User: The target is a phage ABA sandwich domain-containing protein from Paenibacillus sambharensis, or possibly one domain of it: MEPGRELDALVAEKVLGWKQCSVEGTAKIAYGKPSDFRDHEPRVRIGDYSTDIAAAWEVVEKMRSNDYLLDIGNGSGAGYAAMFYNPNKTIFLIGPYTETAPDTICKAALLVMIKEDAE

The starting binder is this nanobody: EVQLVESGGGLVQPGGSLRLSCAASGRYDDTKRDGWYRQAPGKGRELVAGIFKDPDRAGYADSVKGRFTISRDNAKNTLYLQMNSLRPEDTAVYYCAFRNSWDFPISDDEKPYWGQGTLVTVSS

Modelled complex:
């Protein structure tokens, strides 16, 4: 999956716990409901988590609230690779190498949230 | 002087197994960020398995989790990678690295001690 609005909507749903997330129209605007919104409140724009490092920091903080610490590097010439690891676990997943840090941060968080749910 | 010798590569059929070894000599017997990297043609070196110390943890790329197992014998200063259920996409030159600081992936600017690598070819 490429960085962009579809990835952002998936992050909002699977990592941030948002509901009713979708990418709509030819303009590809992402909308969803934050987890603390009431039923009558409208959907709001989903952040640019996979393309903007300031927005991606919200993903980092969410993962930290679940006891997952970030390690990220860009030293091998293959791009950025992030991982979220829990100090109380003996196995962790290494995120994919990507050209930008927001991309791998989002994908590494999704690996944890999806794979942890499947186990 | 520090020397790294990777070994155990070879040609195997899909579904086969190989065990890679990386023997280090010199001053790297206390490293805390050890790992196996691979480099396919036209790509950079990517970490596929890593071991943290204090406490011991193992990390894996999603594409190899459940198939590869990293381990270290501290008495022999040797890092291992057991590779099972090999696939054609695992074809690469495999490199080990022993590091004292965690900077993932490891930077070439930190004088990484790479050996020549060991070639793994997975093909019919």
């Amino acid at each position: 999956m490429e960085p962009g609005r579809e990835l952002d909507a998936l992050v909002a749903e699977k990592v941030l716990g948002w509901k009713q997330c979708s990418v709509e129209g030819t303009a590809k605007i992402a909308y969803g409901k934050p987890s603390d919104f009431r039923d009558h409140e409208p959907r709001v724009r989903i952040g640019d988590y996979s393309t903007d490092i300031a927005a991606a920091w919200e993903v980092v903080e969410k993962m930290r609230s679940n006891d997952y610490l970030l390690d990220i590097g860009n030293g091998s010439g293959a791009g950025y690779a992030a991982m979220f690891y829990n100090p109380n676990k003996t196995i962790f997943l290494i995120g994919p190498y990507t050209e930008t840090a927001p991309d791998t941060i989002c994908k590494a968080a999704l690996l944890v949230m999806i794979k942890e749910d499947a186990e | 002087e520090v020397q790294l010798v990777e070994s155990g590569g070879g040609l195997v059929q899909p579904g086969g197994s190989l065990r890679l070894s990386c023997a280090a000599s010199g001053r790297y017997d206390d490293t805390k960020r050890d790992g196996w990297y691979r480099q396919a043609p036209g790509k950079g070196r990517e970490l596929v398995a890593g071991i943290f110390k204090d406490p011991d943890r193992a990390g894996y790329a999603d594409s190899v989790k459940g198939r590869f197992t990293i381990s270290r014998d501290n008495a022999k200063n040797t890092l291992y990678l057991q590779m099972n259920s090999l696939r054609p996409e695992d074809t690469a030159v495999y490199y080990c690295a022993f590091r004292n600081s965690w900077d993932f992936p490891i930077s070439d600017d930190e004088k990484p001690y790479w050996g020549q690598g060991t070639l793994v070819t997975v093909s019919s």

Where do they meet?

Reply: The site spans target strands at Asp71 to Asn74, Ala81 to Tyr85 and Thr90 to Leu93, nearby loops, and the helical residues Leu111 and Lys115. The binder's Ala58 and Tyr60 pair backbone to backbone with the target's Thr90, Phe92 and Ile94, while its CDR3 reaches Asp71 and Met83. Numbering is sequential along each chain, not an antibody scheme. All structures, and all gains or losses in binding, are computed rather than measured. Each mutant is compared with the reference, the best design so far.

User: What happens with glutamate in place of the binder's Gly59 and valine in place of Ser107?

Reply: Predicted affinity decreases sharply, and no reliable pose emerges. In the reference, Gly59 in CDR2 grazes the target's Phe92 and Ile94, while Ser107 in CDR3 makes no lasting contact. Gly59 lies between the backbone-paired residues, so glutamate may crowd that pairing, though valine could also contribute.

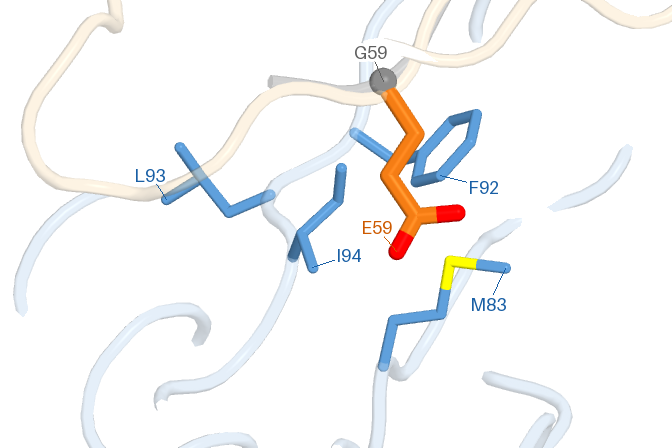
Glutamate at 59 overlaid on the reference pose near Phe92 and Ile94, with the old side chain gray, the new one orange and target residues blue. In every panel, a dashed line is a polar contact in that particular model; the description keeps to bonds found in a majority of the models.

User: And leucines in place of both Phe104 and Pro105?

Reply: This mutant badly underperforms in silico, with no dependable placement. Both original CDR3 residues only brush the target, between Ile72 and Ser76, so their contacts explain little. The aromatic ring or the rigid proline may help shape the loop.

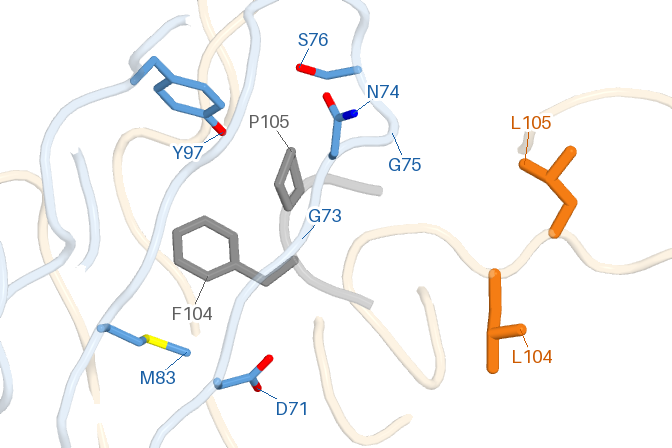
Leucines at 104 and 105 overlaid on the reference pose near target residues Gly73 to Ser76.

User: What about aspartate in place of Phe52, asparagine in place of Gly59 and glutamate in place of Ser107?

Reply: The combination is computed to be strongly unfavorable, leaving the pose uncertain. Phe52 in CDR2 normally rests against the target's Met83, Tyr85 and Phe92. Burying a charge on that hydrophobic patch is probably costly, but the other mutations cannot be excluded.

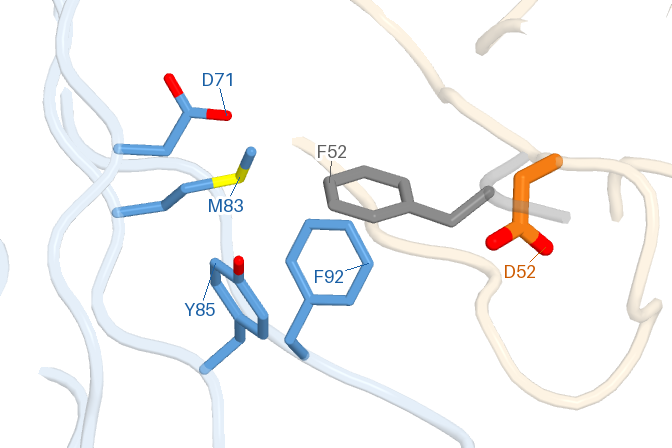
Aspartate at 52 overlaid on the reference pose beside the target's Met83, Tyr85 and Phe92.

User: How about isoleucine in place of Pro55 and asparagine in place of Asp103?

Reply: They are predicted to diminish binding greatly, and the complex cannot be modelled reliably. Pro55 in CDR2 has no persistent target contact, and Asp103 in CDR3 just skims Ile72 and Gly73. These contacts do not account for the loss.

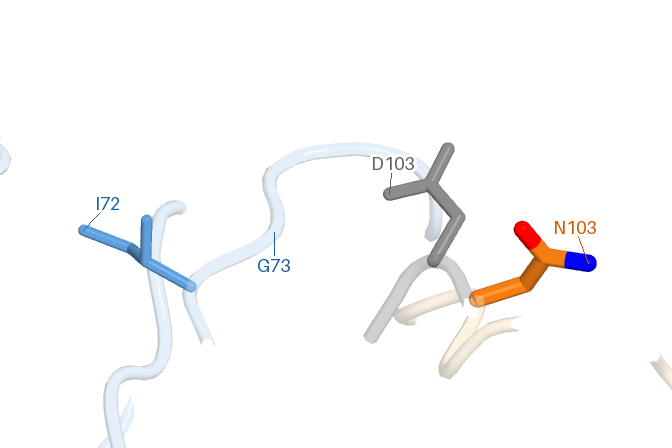
Asparagine at 103 overlaid on the reference pose near the target's Ile72 and Gly73.

User: Suppose serine goes in place of Gly50 and threonine in place of Gly59?

Reply: Predicted affinity decreases steeply, with no trustworthy pose. Both CDR2 glycines lightly touch the target's Ile94. Even small side chains may be too much where the chains approach so closely, although either mutation could be responsible.

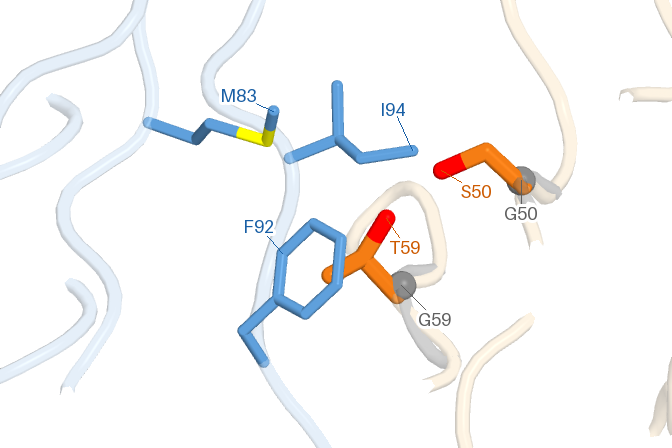
Serine at 50 and threonine at 59 overlaid on the reference pose near the target's Phe92 and Ile94.

User: What of glutamine in place of Arg57, tyrosine in place of Gly59 and leucine in place of Phe104?

Reply: The mutant underperforms by a wide margin in silico and finds no convincing pose. The reference's Arg57, in CDR2, hydrogen-bonds to the backbone of the target's Pro87 and lies against Pro87, Thr90 and Phe92. Glutamine shortens that reach, while tyrosine puts a large ring where space seems scarce.

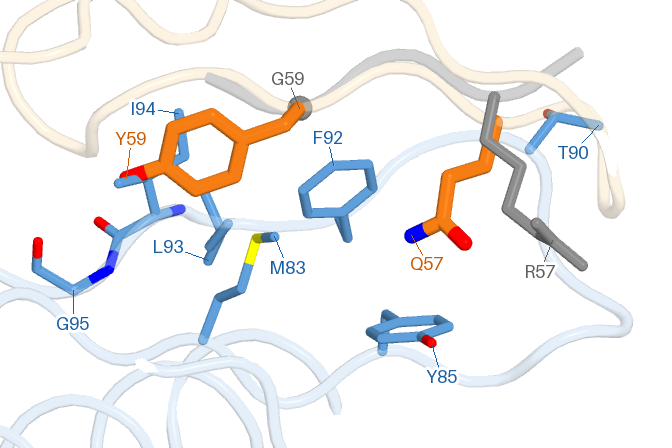
Glutamine at 57 and tyrosine at 59 overlaid on the reference pose near the target's Thr90, Phe92 and Ile94.

User: And glutamine in place of Arg57, with tyrosine in place of Phe104 and phenylalanine in place of Pro105?

Reply: This set is computed to be unfavorable. Gln57 bonds to the target backbone at Pro87 and Lys89 and still meets Phe92, but no longer packs against Pro87 or Thr90. Tyr104 reaches Asp71, whereas Phe105 finds no steady partner. The binder's framework Arg45 also loses its backbone hydrogen bond to Ser76. The new contacts apparently fail to compensate.

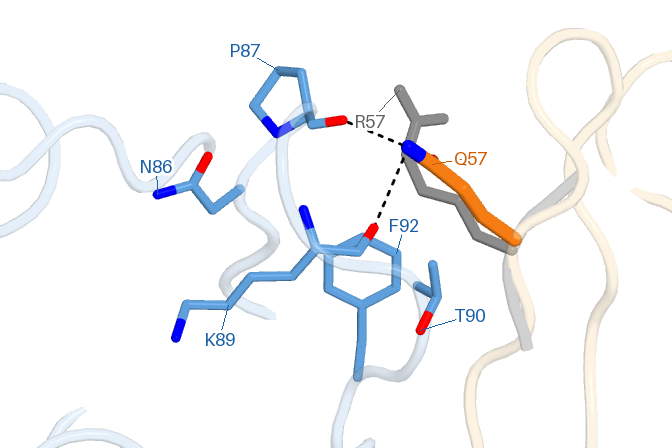
Glutamine at 57 among the target's Pro87, Lys89, Thr90 and Phe92.

User: What about leucine in place of Phe52 and glutamate in place of Arg57?

Reply: A large decrease in affinity is predicted, and the binding mode is unclear. Both original residues lean on the target's Phe92. Shrinking one and reversing the other's charge may leave that ring poorly covered.

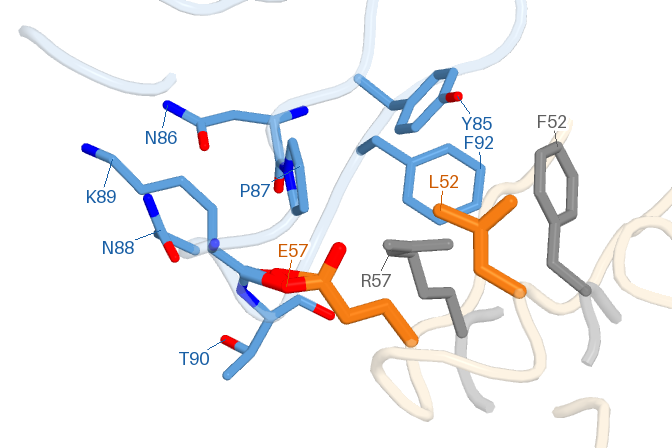
Leucine at 52 and glutamate at 57 near the target's Tyr85, Pro87 and Phe92.

User: How do histidine in place of Ala58, arginine in place of Gly59 and phenylalanine in place of Ser107 fare?

Reply: They are predicted to diminish binding severely, without a credible pose. Ala58 bonds to the target's Thr90 and Phe92 through its backbone, which histidine could in principle also do. Crowding from arginine at 59 is a plausible cause, but it is not isolated.

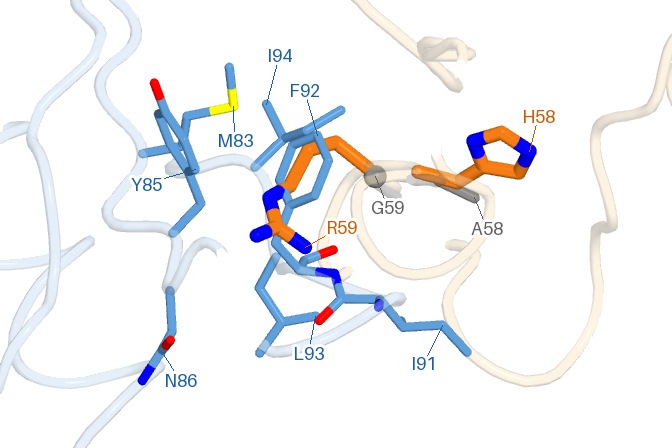
Histidine at 58 and arginine at 59 overlaid on the reference pose along target residues Ile91 to Ile94.

User: And asparagine in place of Asp56 with tyrosine in place of Asp103?

Reply: The pair underperforms in silico. Position 56 in CDR2 stays clear of the target. Tyr103 settles against Ile72, Gly73, Ala81 and Met83, more than aspartate manages, while the binder's Arg45 loses its bond to Ser76. Added packing evidently does not guarantee a predicted gain.

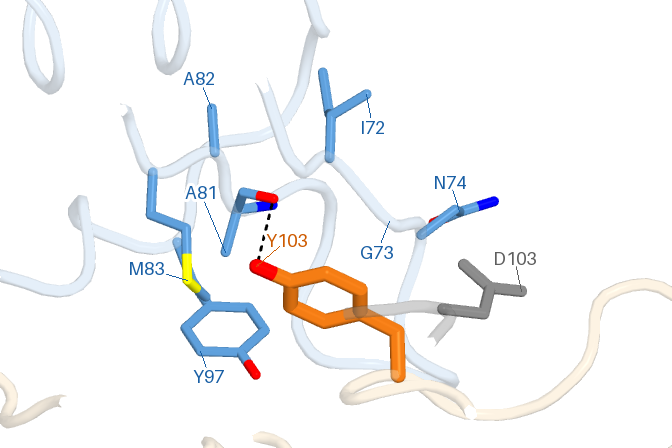
Tyrosine at 103 near the target's Ile72, Gly73, Ala81 and Met83, with the old binder overlaid on the new pose.

User: What happens with leucine in place of Arg57, glycine in place of Trp102 and tryptophan in place of Pro105?

Reply: Together they are predicted to boost binding, and all three carry forward into the new reference. Trp102 in CDR3 had hydrogen-bonded to the target's Asp71 and packed against Asp71 and Met83. Gly102 gives this up, but Trp105 takes over and also covers Ile72, Gly73 and Ala81. Leu57 loses the bond to Pro87 and nestles against Tyr85, Lys89, Thr90 and Phe92.

The binder's Pro55 now meets Pro87 and its Phe104 meets Phe92, although its Asp103 comes near the like-charged Asp71. Better hydrophobic coverage may explain the gain, but no single mutation can be credited.

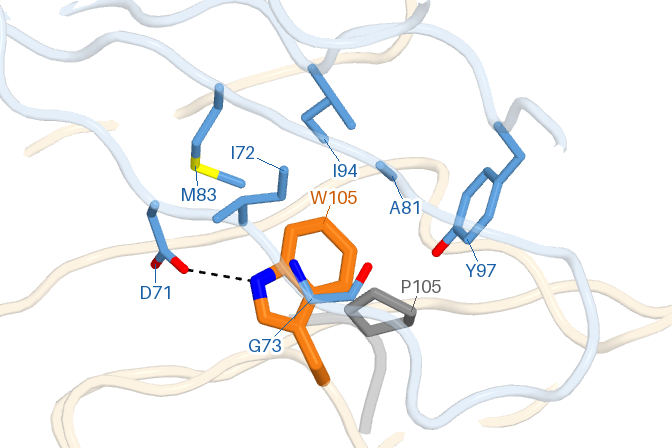
Tryptophan at 105 beside the target's Asp71, Ile72, Gly73, Ala81 and Met83.

User: What about threonine in place of Leu57, isoleucine in place of Gly59 and glutamine in place of Asp108?

Reply: Predicted affinity decreases drastically, and the pose becomes unreliable. Threonine offers less nonpolar surface than leucine, and isoleucine may crowd the target's Phe92 and Ile94. Asp108 in CDR3 pairs with the target's Gly75 through its backbone, so the effect of its side chain is unclear.

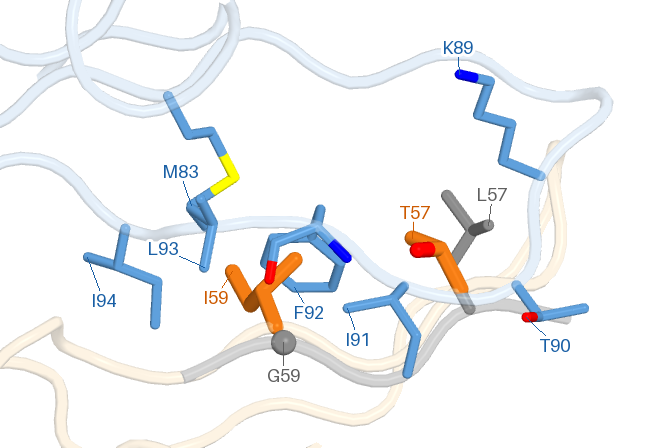
Threonine at 57 and isoleucine at 59 overlaid on the reference pose near the target's Thr90, Phe92 and Ile94.

User: And leucine in place of Phe104 with glycine in place of Ser107?

Reply: That is computed to be unfavorable. Phe104 rests on the target's Met83 and Phe92, whereas leucine only grazes Met83. Position 107 brushes Gly75 and Ser76 either way. The binder also loses Trp105's packing against Asp71 and Arg45's bond to Ser76. A smaller side chain or a more flexible backbone may loosen CDR3.

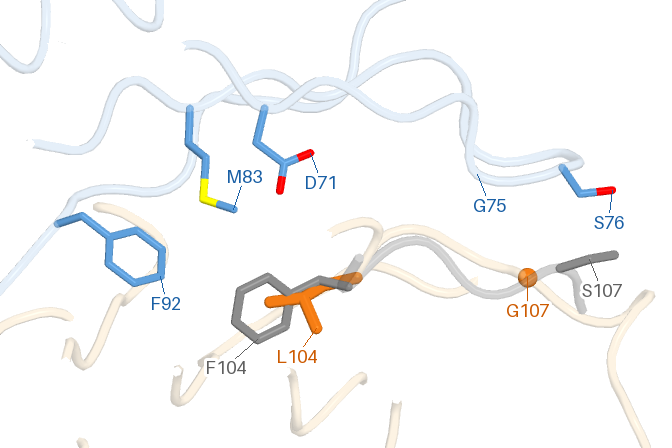
Leucine at 104 and glycine at 107 near the target's Gly75, Ser76, Met83 and Phe92.

User: How about lysine in place of Asp56, asparagine in place of Trp105 and glutamine in place of Ile106?

Reply: The mutant heavily underperforms in silico, with no well-defined pose. Asp56 and Ile106 touch the target only lightly, but Trp105 spans the surface from Asp71 to Met83. Losing that ring is a likely cause, though lysine arriving near the target's Lys89 could also matter.

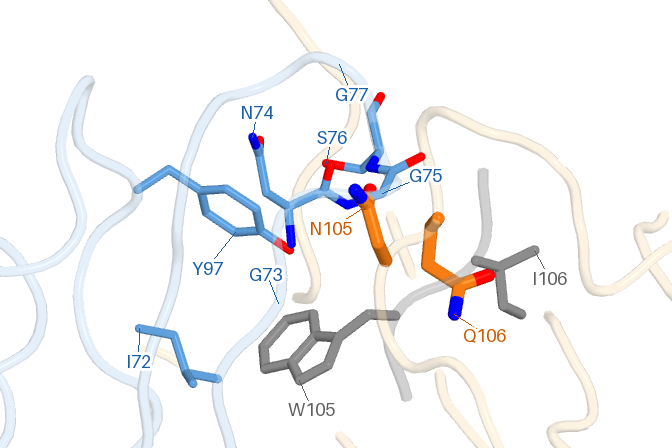
Asparagine at 105 and glutamine at 106 overlaid on the reference pose near target residues Ile72 to Ser76.

User: What of serine in place of Arg33, aspartate in place of Gly50 and glutamate in place of Pro55?

Reply: These are computed to be highly unfavorable, and placement is uncertain. Arg33 in CDR1 skims the target's Tyr85, Gly50 skims Phe92 and Ile94, and Pro55 sits against Pro87. Both new acids would face nonpolar surfaces, which probably suits them poorly.

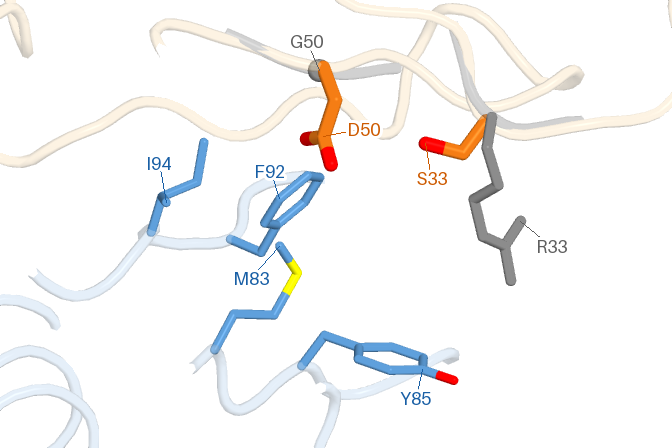
Aspartate at 50 and serine at 33 overlaid on the reference pose near the target's Tyr85, Phe92 and Ile94.

User: And methionine in place of Phe52 with tryptophan in place of Ala58?

Reply: Predicted affinity increases, so both mutations are kept. Met52 holds the target's Tyr85 and Phe92 but releases Met83, and Trp58 preserves the backbone bonds to Thr90 and Phe92. In CDR3, Trp105 gains Phe92, Ile106 gains Asp71 and Ile72, and Asp103 no longer sits close to Asp71. Phe104 leaves Met83, and Arg45 loses its bond to Ser76. The benefit may come indirectly from this repacking, with neither mutation isolated.

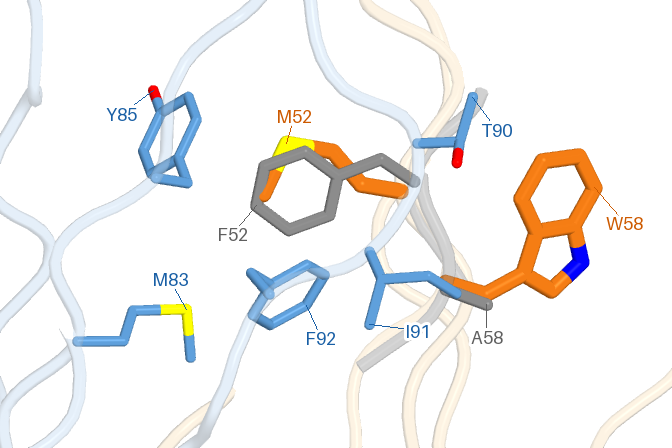
Methionine at 52 and tryptophan at 58 beside the target's Tyr85, Thr90 and Phe92.

User: Which design is best overall?

Reply: The one with Met52, Leu57, Trp58, Gly102 and Trp105, which far outperforms the start in silico and has a confidently modelled interface: EVQLVESGGGLVQPGGSLRLSCAASGRYDDTKRDGWYRQAPGKGRELVAGIMKDPDLWGYADSVKGRFTISRDNAKNTLYLQMNSLRPEDTAVYYCAFRNSGDFWISDDEKPYWGQGTLVTVSS

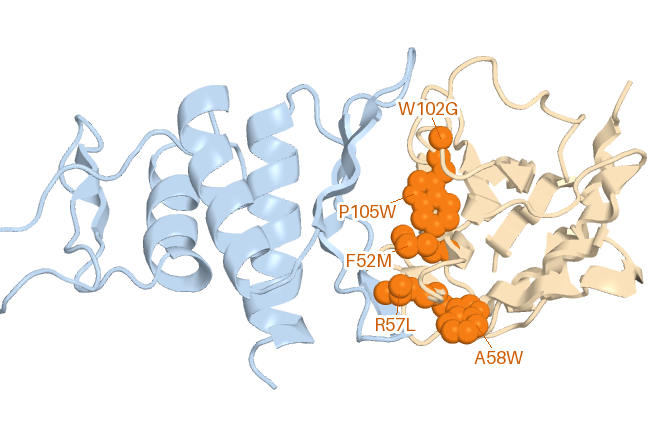
The final complex, with the target pale blue, the binder pale orange and side chains that differ from the start as orange spheres.

User: So what does this target want from a binder?

Reply: The predictions favor backbone pairing from binder positions 58 and 60 to the target's Thr90, Phe92 and Ile94, surrounded by nonpolar side chains. Met52, Pro55 and Leu57 cover the Tyr85, Pro87 and Phe92 region. Trp105 lies on Met83 and Phe92, while Ile106 spans Asp71 to Gly73, Ala81, Met83 and Tyr97. At the edges, the binder's Ser107 and Asp108 hydrogen-bond to target backbone, its Leu47 meets Ile94 and Tyr97, and its Asp62 forms a salt bridge with Lys115.

They also favor keeping glycine at 50 and 59 and phenylalanine at 104, and avoiding acids against the hydrophobic patch or a small polar residue at 105. Every mutant altering Gly59 suffers a large predicted loss, but mutations always come in combination, so each positional preference remains an inference.